Minibinder against an Activator of Hsp90 ATPase homologue 1/2-like C-terminal domain: what each mutation does at the interface

The target is an Activator of Hsp90 ATPase homologue 1/2-like C-terminal domain-containing protein from Microbacteriaceae, and the binder is a helical minibinder of 77 residues. All the structures and binding changes below are computed; none has been measured.

Target sequence: MSEEQATSDASAVALASIIVRADENTAFRVFTEQIGTWWRRGTHYWNDSARGLRLEFEPGLGGALREVYDEAGDDALEIGRITDWVPGKHLAYTWREDGWEDGTSTQVDIRFEPVDDGTLVTVVHSGWDRVGHGADGYDRGYEEGWNELLGWYADAARAVNADA

Starting design: GLLKFIDELIEKYKGNKELHEALVKFKGQIKDAFEKGDKEKLARQTPEAYAQLIKHKEAKKDVKKLIKMVYNAIANN

In silico complex, binder last:
């Protein structure tokens, strides 16, 4: 029998965080409006890394998160839907990879909290039980990925403040 | 579990007044919500508490573990 029930060090969530040197509203805008500038091309964080040009949110509750493959945005893959949109406080959206079983997705929650020298930005990525059996370790791989992605995000947030 | 772990941290960090007070406060906030199964209240209260706790670099690993346990509780039905 499989070892999926012998012990469980697997987490129900992937948790990653970073402090960016920007206020909550700026941190939210950089995460959402400017995701296409810091979600780096040619990396393994894409469904089709050879073609991926940018990620793009359609702002607001119910808006799509898309992986865009052409300049005009006519060729794109929907990878999520916004489930909460509270500027400067909370962004939530569903997340799925291409090829996951139809109707399955995970949930990403991004929270923004003021700290003395900026904003604490926390990613909680959950729902791994919903994406099929054998997903043990998905949360750990995604946690490591989010840590790298948040580093790129923080660089983008710093660049916005330097231009202000 | 979660409440036992936060009690361990409260004891471990008694010598750091600011951190100790933040942990005691957070326990008070989450105990009621956790016992009532009020996941929405846990989700609302945890970000601010994390911000206060993560300031203490010497406890960063413990704080991340604690916060992850809280979010695991929120995520589980």
């Amino acid at each position: 029998m499989s070892e999926e029930q012998a012990t469980s060090d697997a987490s129900a969530v992937a948790l990653a965080s970073i402090i960016v040197r920007a206020d909550e509203n700026t941190a939210f805008r950089v995460f959402t409006e400017q995701i296409g500038t810091w979600w780096r091309r040619g990396t393994h964080y894409w469904n089709d890394s050879a073609r991926g040009l940018r990620l793009e949110f359609e702002p607001g509750l119910g808006g799509a998160l898309r992986e865009v493959y052409d300049e005009a945005g006519d060729d794109a893959l929907e990878i999520g839907r916004i489930t909460d949109w509270v500027p400067g406080k909370h962004l939530a959206y569903t997340w799925r990879e291409d090829g996951w079983e139809d109707g399955t997705s995970t949930q990403v929650d991004i929270r923004f909290e003021p700290v003395d020298d900026g904003t604490l930005v926390t990613v909680v990525h959950s729902g791994w039980d919903r994406v099929g059996h054998g997903a043990d370790g998905y949360d750990r791989g995604y946690e490591e990925g989010w840590n790298e992605l948040l580093g790129w995000y923080a660089d983008a947030a710093r660049a916005v403040n330097a231009d202000a | 579990g979660l409440l036992k772990f936060i009690d361990e941290l409260i004891e471990k960090y008694k010598g750091n007044k600011e951190l100790h007070e933040a942990l005691v406060k957070f326990k008070g906030q989450i105990k009621d919500a956790f016992e009532k199964g009020d996941k929405e209240k846990l989700a609302r209260q945890t970000p601010e508490a994390y911000a206060q706790l993560i300031k203490h670099k010497e406890a960063k690993k413990d704080v991340k573990k604690l916060i992850k346990m809280v979010y695991n509780a929120i995520a589980n039905n």

The starting design sits on the target with helices 3 and 4. On helix 3, binder P47 rests against target R111 and E113, while Y50 hydrogen-bonds to S17 and touches S17, L120 and T122. On helix 4, I67 covers L15, and K68 lies along S11, V13 and L15 and forms a salt bridge with E143. Y71 meets V124. N72 touches V13 and hydrogen-bonds to S11 and to the backbone of A12 and V13. So the site mixes nonpolar strand residues with a few charged and polar ones. This design is the first baseline.

1. Round 1 is P47->L on helix 3. This mutation is predicted to weaken binding by a large margin. P47 touches R111 and E113; L47 keeps only R111. The pose shifts, K64 picks up L15, and N72 loses its hydrogen bond to the backbone of V13. The larger nonpolar side chain probably gains too little to offset that lost polar contact. The baseline stays.

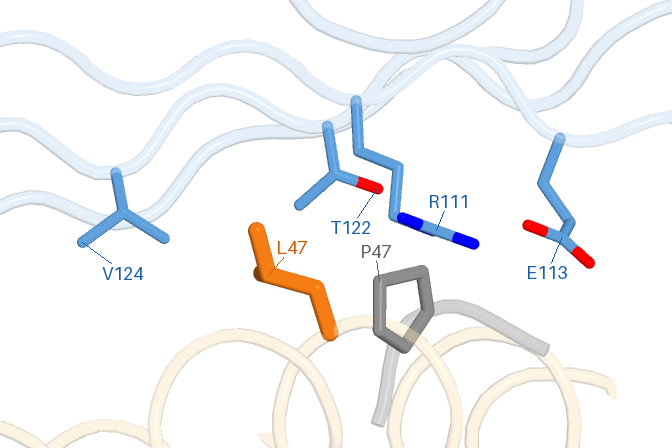
Close-up of P47->L with target residues R111, E113, T122 and V124, the old side chain in gray, the new one in orange and the target in blue. The close-ups each come from a single predicted structure, whose polar contacts are dashed; the description keeps to bonds found in a majority of the models.

2. Round 2 pairs P47->V with K68->G on helix 4. Computed binding goes down sharply. V47 touches R111 and T122, but G68 has only marginal contact with A10, S11 and V13, and the K68 salt bridge to E143 is gone. In the shifted pose K64 bonds to E143 instead, and E40 pairs with R111. Glycine has no side chain to cover the strand, which probably hurts, though the two mutations can't be separated here. The baseline is unchanged.

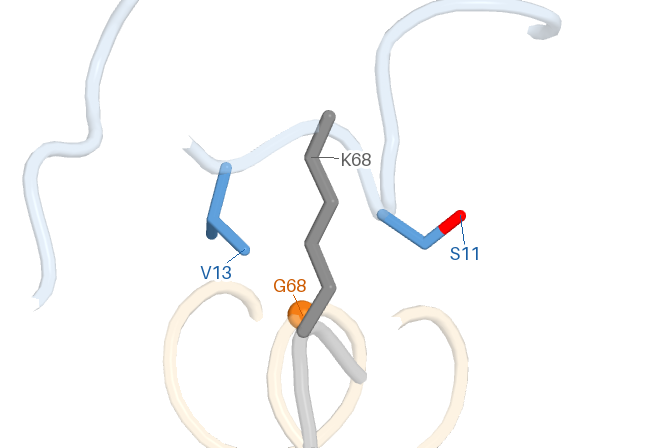
Close-up of K68->G, with the old binder laid onto the new pose, near target residues S11 and V13.

3. Round 3 is P47->I. It is computed to be unfavorable, by a clear margin. I47 trades E113 for T122 and still touches R111. K64 gains L15, but K68 lets go of V13, and N72 swaps its hydrogen bond to the backbone of V13 for one to the backbone of D9. As with L47, the likely cost is the disturbed helix 4 rather than the contacts of residue 47 itself. The baseline stays.

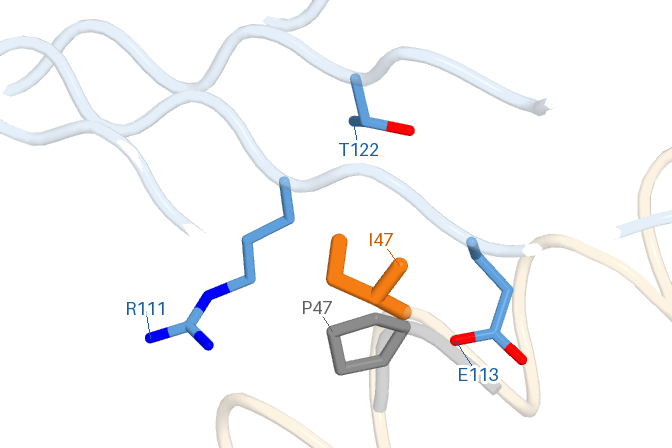
Close-up of P47->I with target residues R111, E113 and T122.

4. Round 4 is Y50->L on helix 3. Predicted binding is greatly reduced. Y50 hydrogen-bonds to S17 and touches S17, L120 and T122. For L50 the model gives no pose reliable enough to read contacts from. Leucine is nonpolar and can't replace the hydrogen bond, which may be why it does poorly beside S17 and T122. The baseline stays.

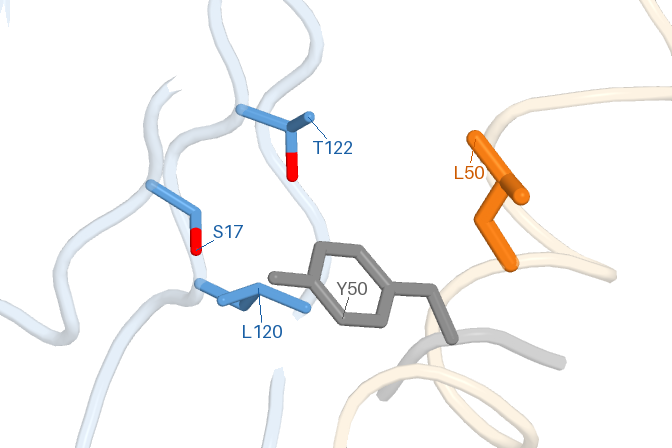
Close-up of Y50->L with target residues S17, L120 and T122.

5. Round 5 is K68->M on helix 4. The mutation is predicted to diminish binding strongly. K68 lies along S11, V13 and L15 and pairs with E143, whereas M68 comes without a trustworthy pose. Methionine is long and nonpolar, so it could still cover the strand, but it has no charge to offer E143, and that is the probable problem. The baseline stays.

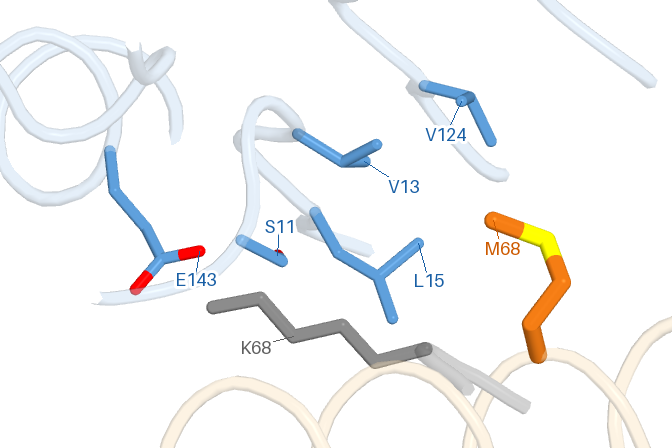
Close-up of K68->M with target residues S11, V13, L15, V124 and E143.

6. Round 6 is Y50->N. Binding is predicted to be weaker, plainly so. N50 keeps L120 but loses T122 and both the contact and the hydrogen bond to S17; Y71 gains L15. Asparagine is polar but much smaller than tyrosine, so it probably can't reach the same partners. The baseline stays.

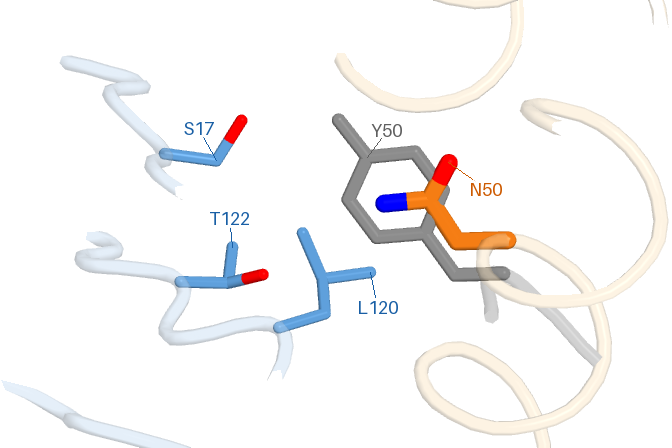
Close-up of Y50->N with target residues S17, L120 and T122.

7. Round 7 is P47->W. Computed binding drops by a wide margin. W47 actually touches more of the target than proline does: D109, R111, T122 and V124, with only E113 given up. Once again, though, N72 loses its hydrogen bond to the backbone of V13. The bulky ring may cost more at helix 4 than it earns locally. The baseline stays.

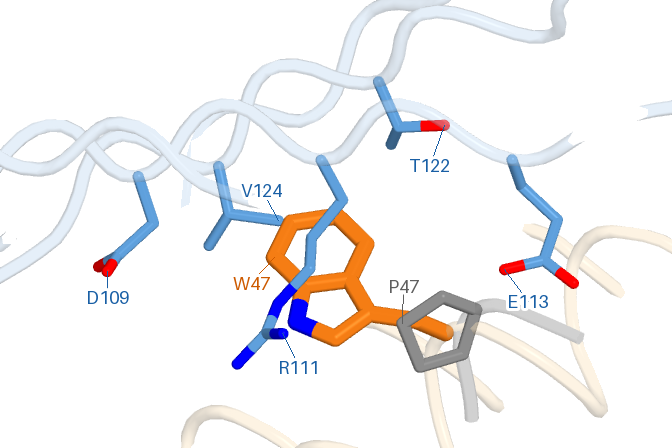
Close-up of P47->W with target residues D109, R111, E113, T122 and V124.

8. Round 8 is Y71->P on helix 4. It is computed to be strongly unfavorable. Y71 rests on V124; with P71 there is no dependable pose to compare. Proline removes the aromatic ring and also tends to break a helix when placed inside one, so the damage probably goes beyond a single contact. The baseline stays.

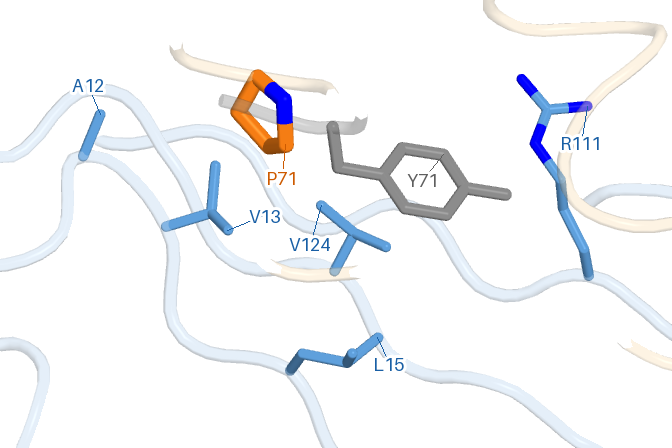
Close-up of Y71->P, with the variant laid onto the earlier design's pose, near target residues A12, V13, L15, R111 and V124.

9. Round 9 is I67->F on helix 4. Predicted binding falls a long way. I67 sits firmly on L15, but F67 only grazes it. Y50 moves onto L15, K68 loses V13, and N72 loses its hydrogen bond to the backbone of V13. Phenylalanine is nonpolar too, so size is the likelier trouble. The baseline stays.

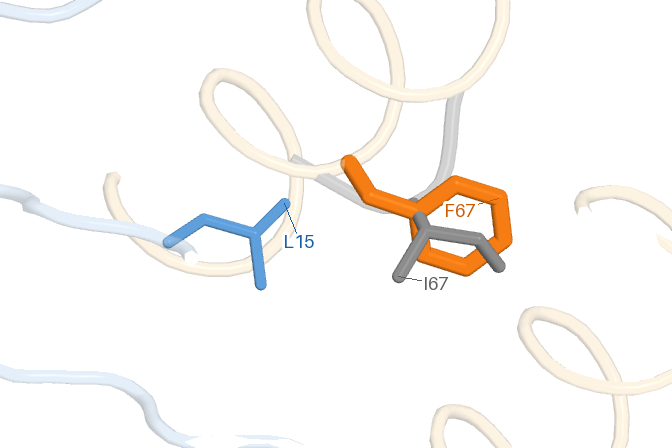
Close-up of I67->F with target residue L15.

10. Round 10 is Y50->Q. This one is predicted to strengthen binding, by a clear margin. Q50 gives up S17 but keeps L120 and hydrogen-bonds to T122. Glutamine is longer than the asparagine of round 6, which probably lets it find a polar partner that N50 doesn't. The design with Q50 becomes the new baseline.

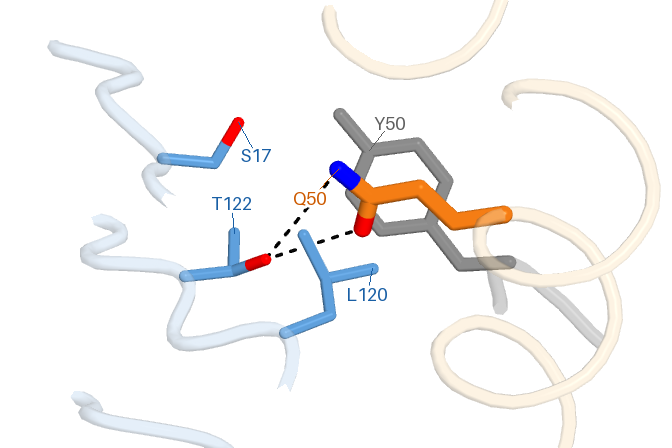
Close-up of Y50->Q with target residues S17, L120 and T122.

11. Round 11 combines Q50->R with I54->A, both on helix 3. Together they are predicted to weaken binding severely. R50 leaves L120 and T122 for L15, and A54 loses the contacts I54 makes with I19 and L120. The pose shifts: E40 pairs with R111, but I67 loses L15 and N72 its hydrogen bond to the backbone of V13. Less nonpolar surface at 54 may contribute, but the pair can't be split. The Q50 baseline stays.

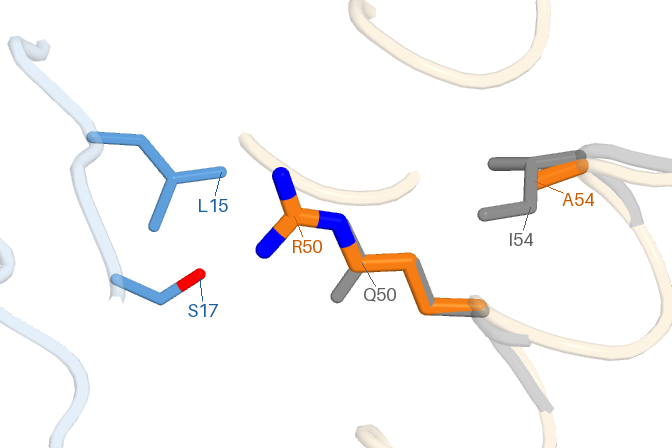
Close-up of Q50->R and I54->A, with the old binder laid onto the new pose, near target residues L15 and S17.

12. Round 12 is Y71->F on helix 4. Predicted binding is reduced, clearly but not drastically. In this baseline Y71 touches L15, R111 and V124; F71 keeps L15 and V124 but loses R111. The ring is still there, so the missing hydroxyl, the only polar part of the side chain, is the likely cause. The baseline stays.

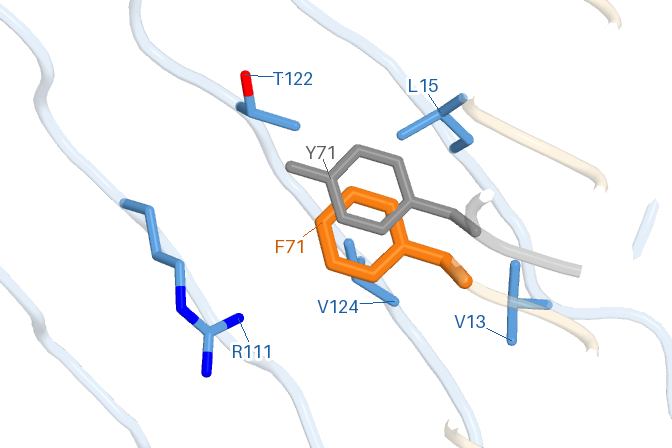
Close-up of Y71->F with target residues V13, L15, R111, T122 and V124.

13. Round 13 pairs Q50->Y with L53->I, both on helix 3. Predicted binding is improved, again by a clear margin. Y50 now rests on L15, T122 and V124 rather than bonding to S17 as in the starting design. Residue 53 has no steady target contact before or after. The pose shifts: P47 moves from R111 and E113 to D109 and V124, and E48 reaches R111. Because Y50 is back, the sequence differs from the starting design only by I53, whose effect must be indirect; the contacts don't show how it works. This is the new baseline.

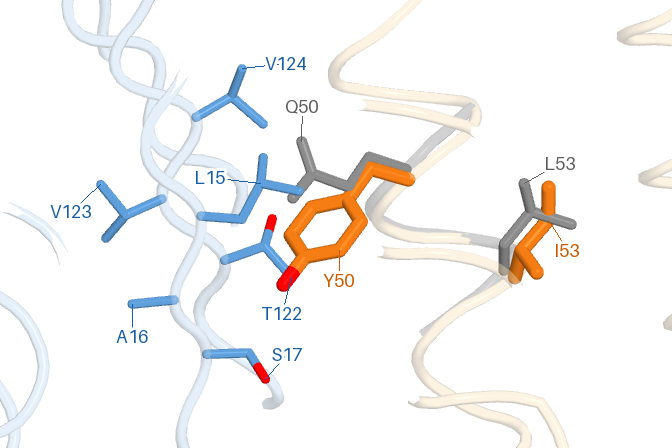
Close-up of Q50->Y and L53->I, with the old binder laid onto the new pose, near target residues L15, A16, S17, T122, V123 and V124.

14. Round 14 is K68->R on helix 4. Predicted binding is essentially unchanged. R68 keeps V13 and the salt bridge to E143, and loses only L15. Both side chains are long and positively charged, which probably explains the near tie. The baseline stays with K68.

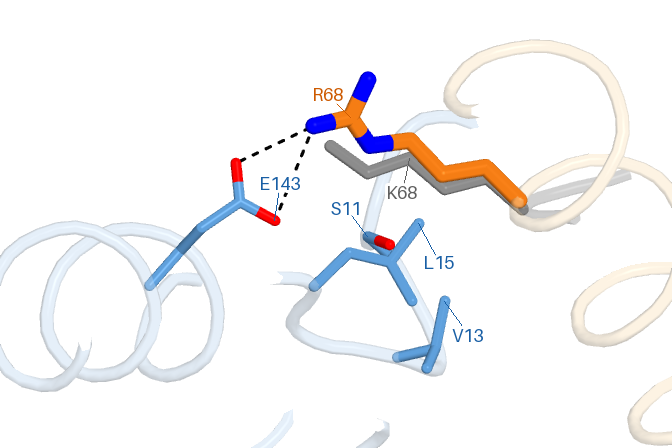
Close-up of K68->R with target residues S11, V13, L15 and E143.

15. Round 15 pairs P47->G with K55->E, both on helix 3. Computed binding stays about level. G47 has only faint contact with R111 and E113. E55 touches V115 and D116 and hydrogen-bonds to the backbone of D116, yet sits close to that residue's like charge. The pose shifts, with Y50 back on S17 and L120 but off L15 and V124. Gains and losses may simply cancel, and neither mutation can be judged alone. The baseline stays.

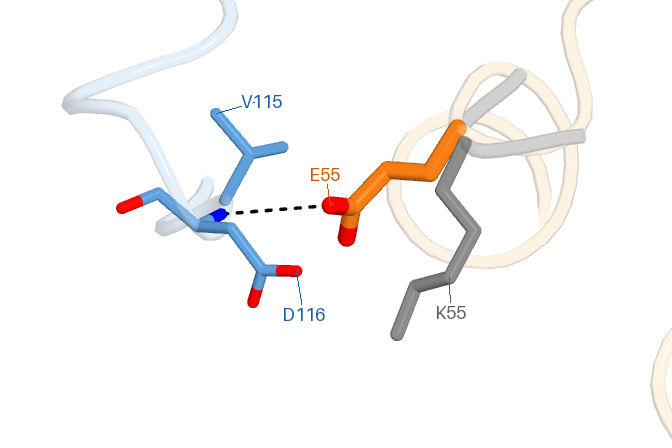
Close-up of K55->E, with the old binder laid onto the new pose, near target residues V115 and D116.

16. Round 16 pairs E48->Q with Y71->F. The pair is predicted to diminish binding heavily. Q48 loses R111 and only brushes E113, while F71 keeps V124 but loses V13 and S126. The pose shifts, returning P47 to R111 and E113 and taking Y50 off L15. Losing the negative charge opposite R111 probably hurts, and Y71->F is already unfavorable alone in round 12, but the shares can't be assigned. The baseline stays.

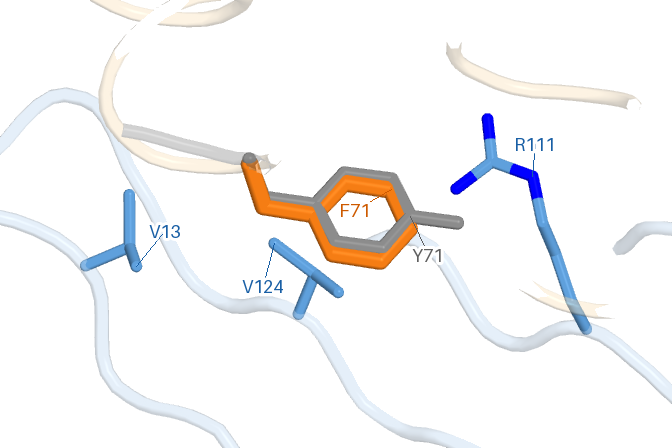
Close-up of Y71->F, with the old binder laid onto the new pose, near target residues V13, R111 and V124.

The best design is therefore the one from round 13, predicted to bind far better than the starting design, from which it differs only by L53->I.

Final design: GLLKFIDELIEKYKGNKELHEALVKFKGQIKDAFEKGDKEKLARQTPEAYAQIIKHKEAKKDVKKLIKMVYNAIANN

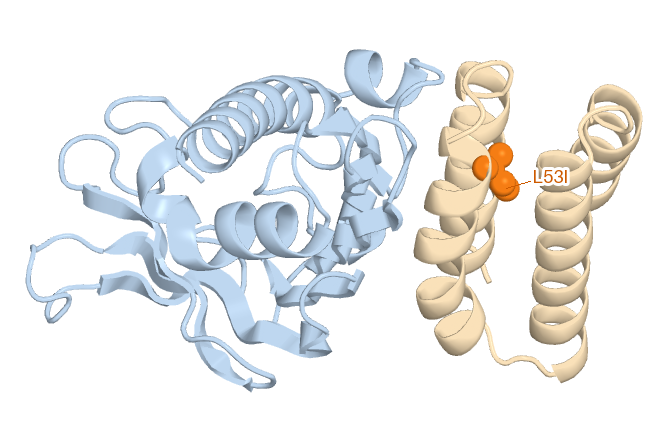
The whole final complex, with the target in pale blue, the binder in pale orange and the side chains that differ from the start as orange spheres.

So what does this target want from a binder? The predictions favor a long, positively charged residue at 68, lysine or arginine, to cover V13 and pair with E143; glycine and methionine go with large losses. At 71 they favor tyrosine, against V13, V124 and S126, over phenylalanine or proline. At 67, isoleucine suits L15 better than phenylalanine.

Position 50 depends on the pose. Glutamine beats tyrosine in the original one, yet tyrosine does well alongside I53, resting on L15, T122 and V124. Leucine and asparagine do poorly, and arginine was only tried together with I54->A. At 47, keep proline: leucine, isoleucine and tryptophan all reduce predicted binding, even when they touch more of the target. Valine and glycine were only tried in pairs.

Keep N72 bonded to the A12 backbone, and keep E48 near R111, though the evidence for E48 comes from a paired mutation. Finally, check residues that never touch the target: L53->I shows that they can matter, even when the contacts don't say why.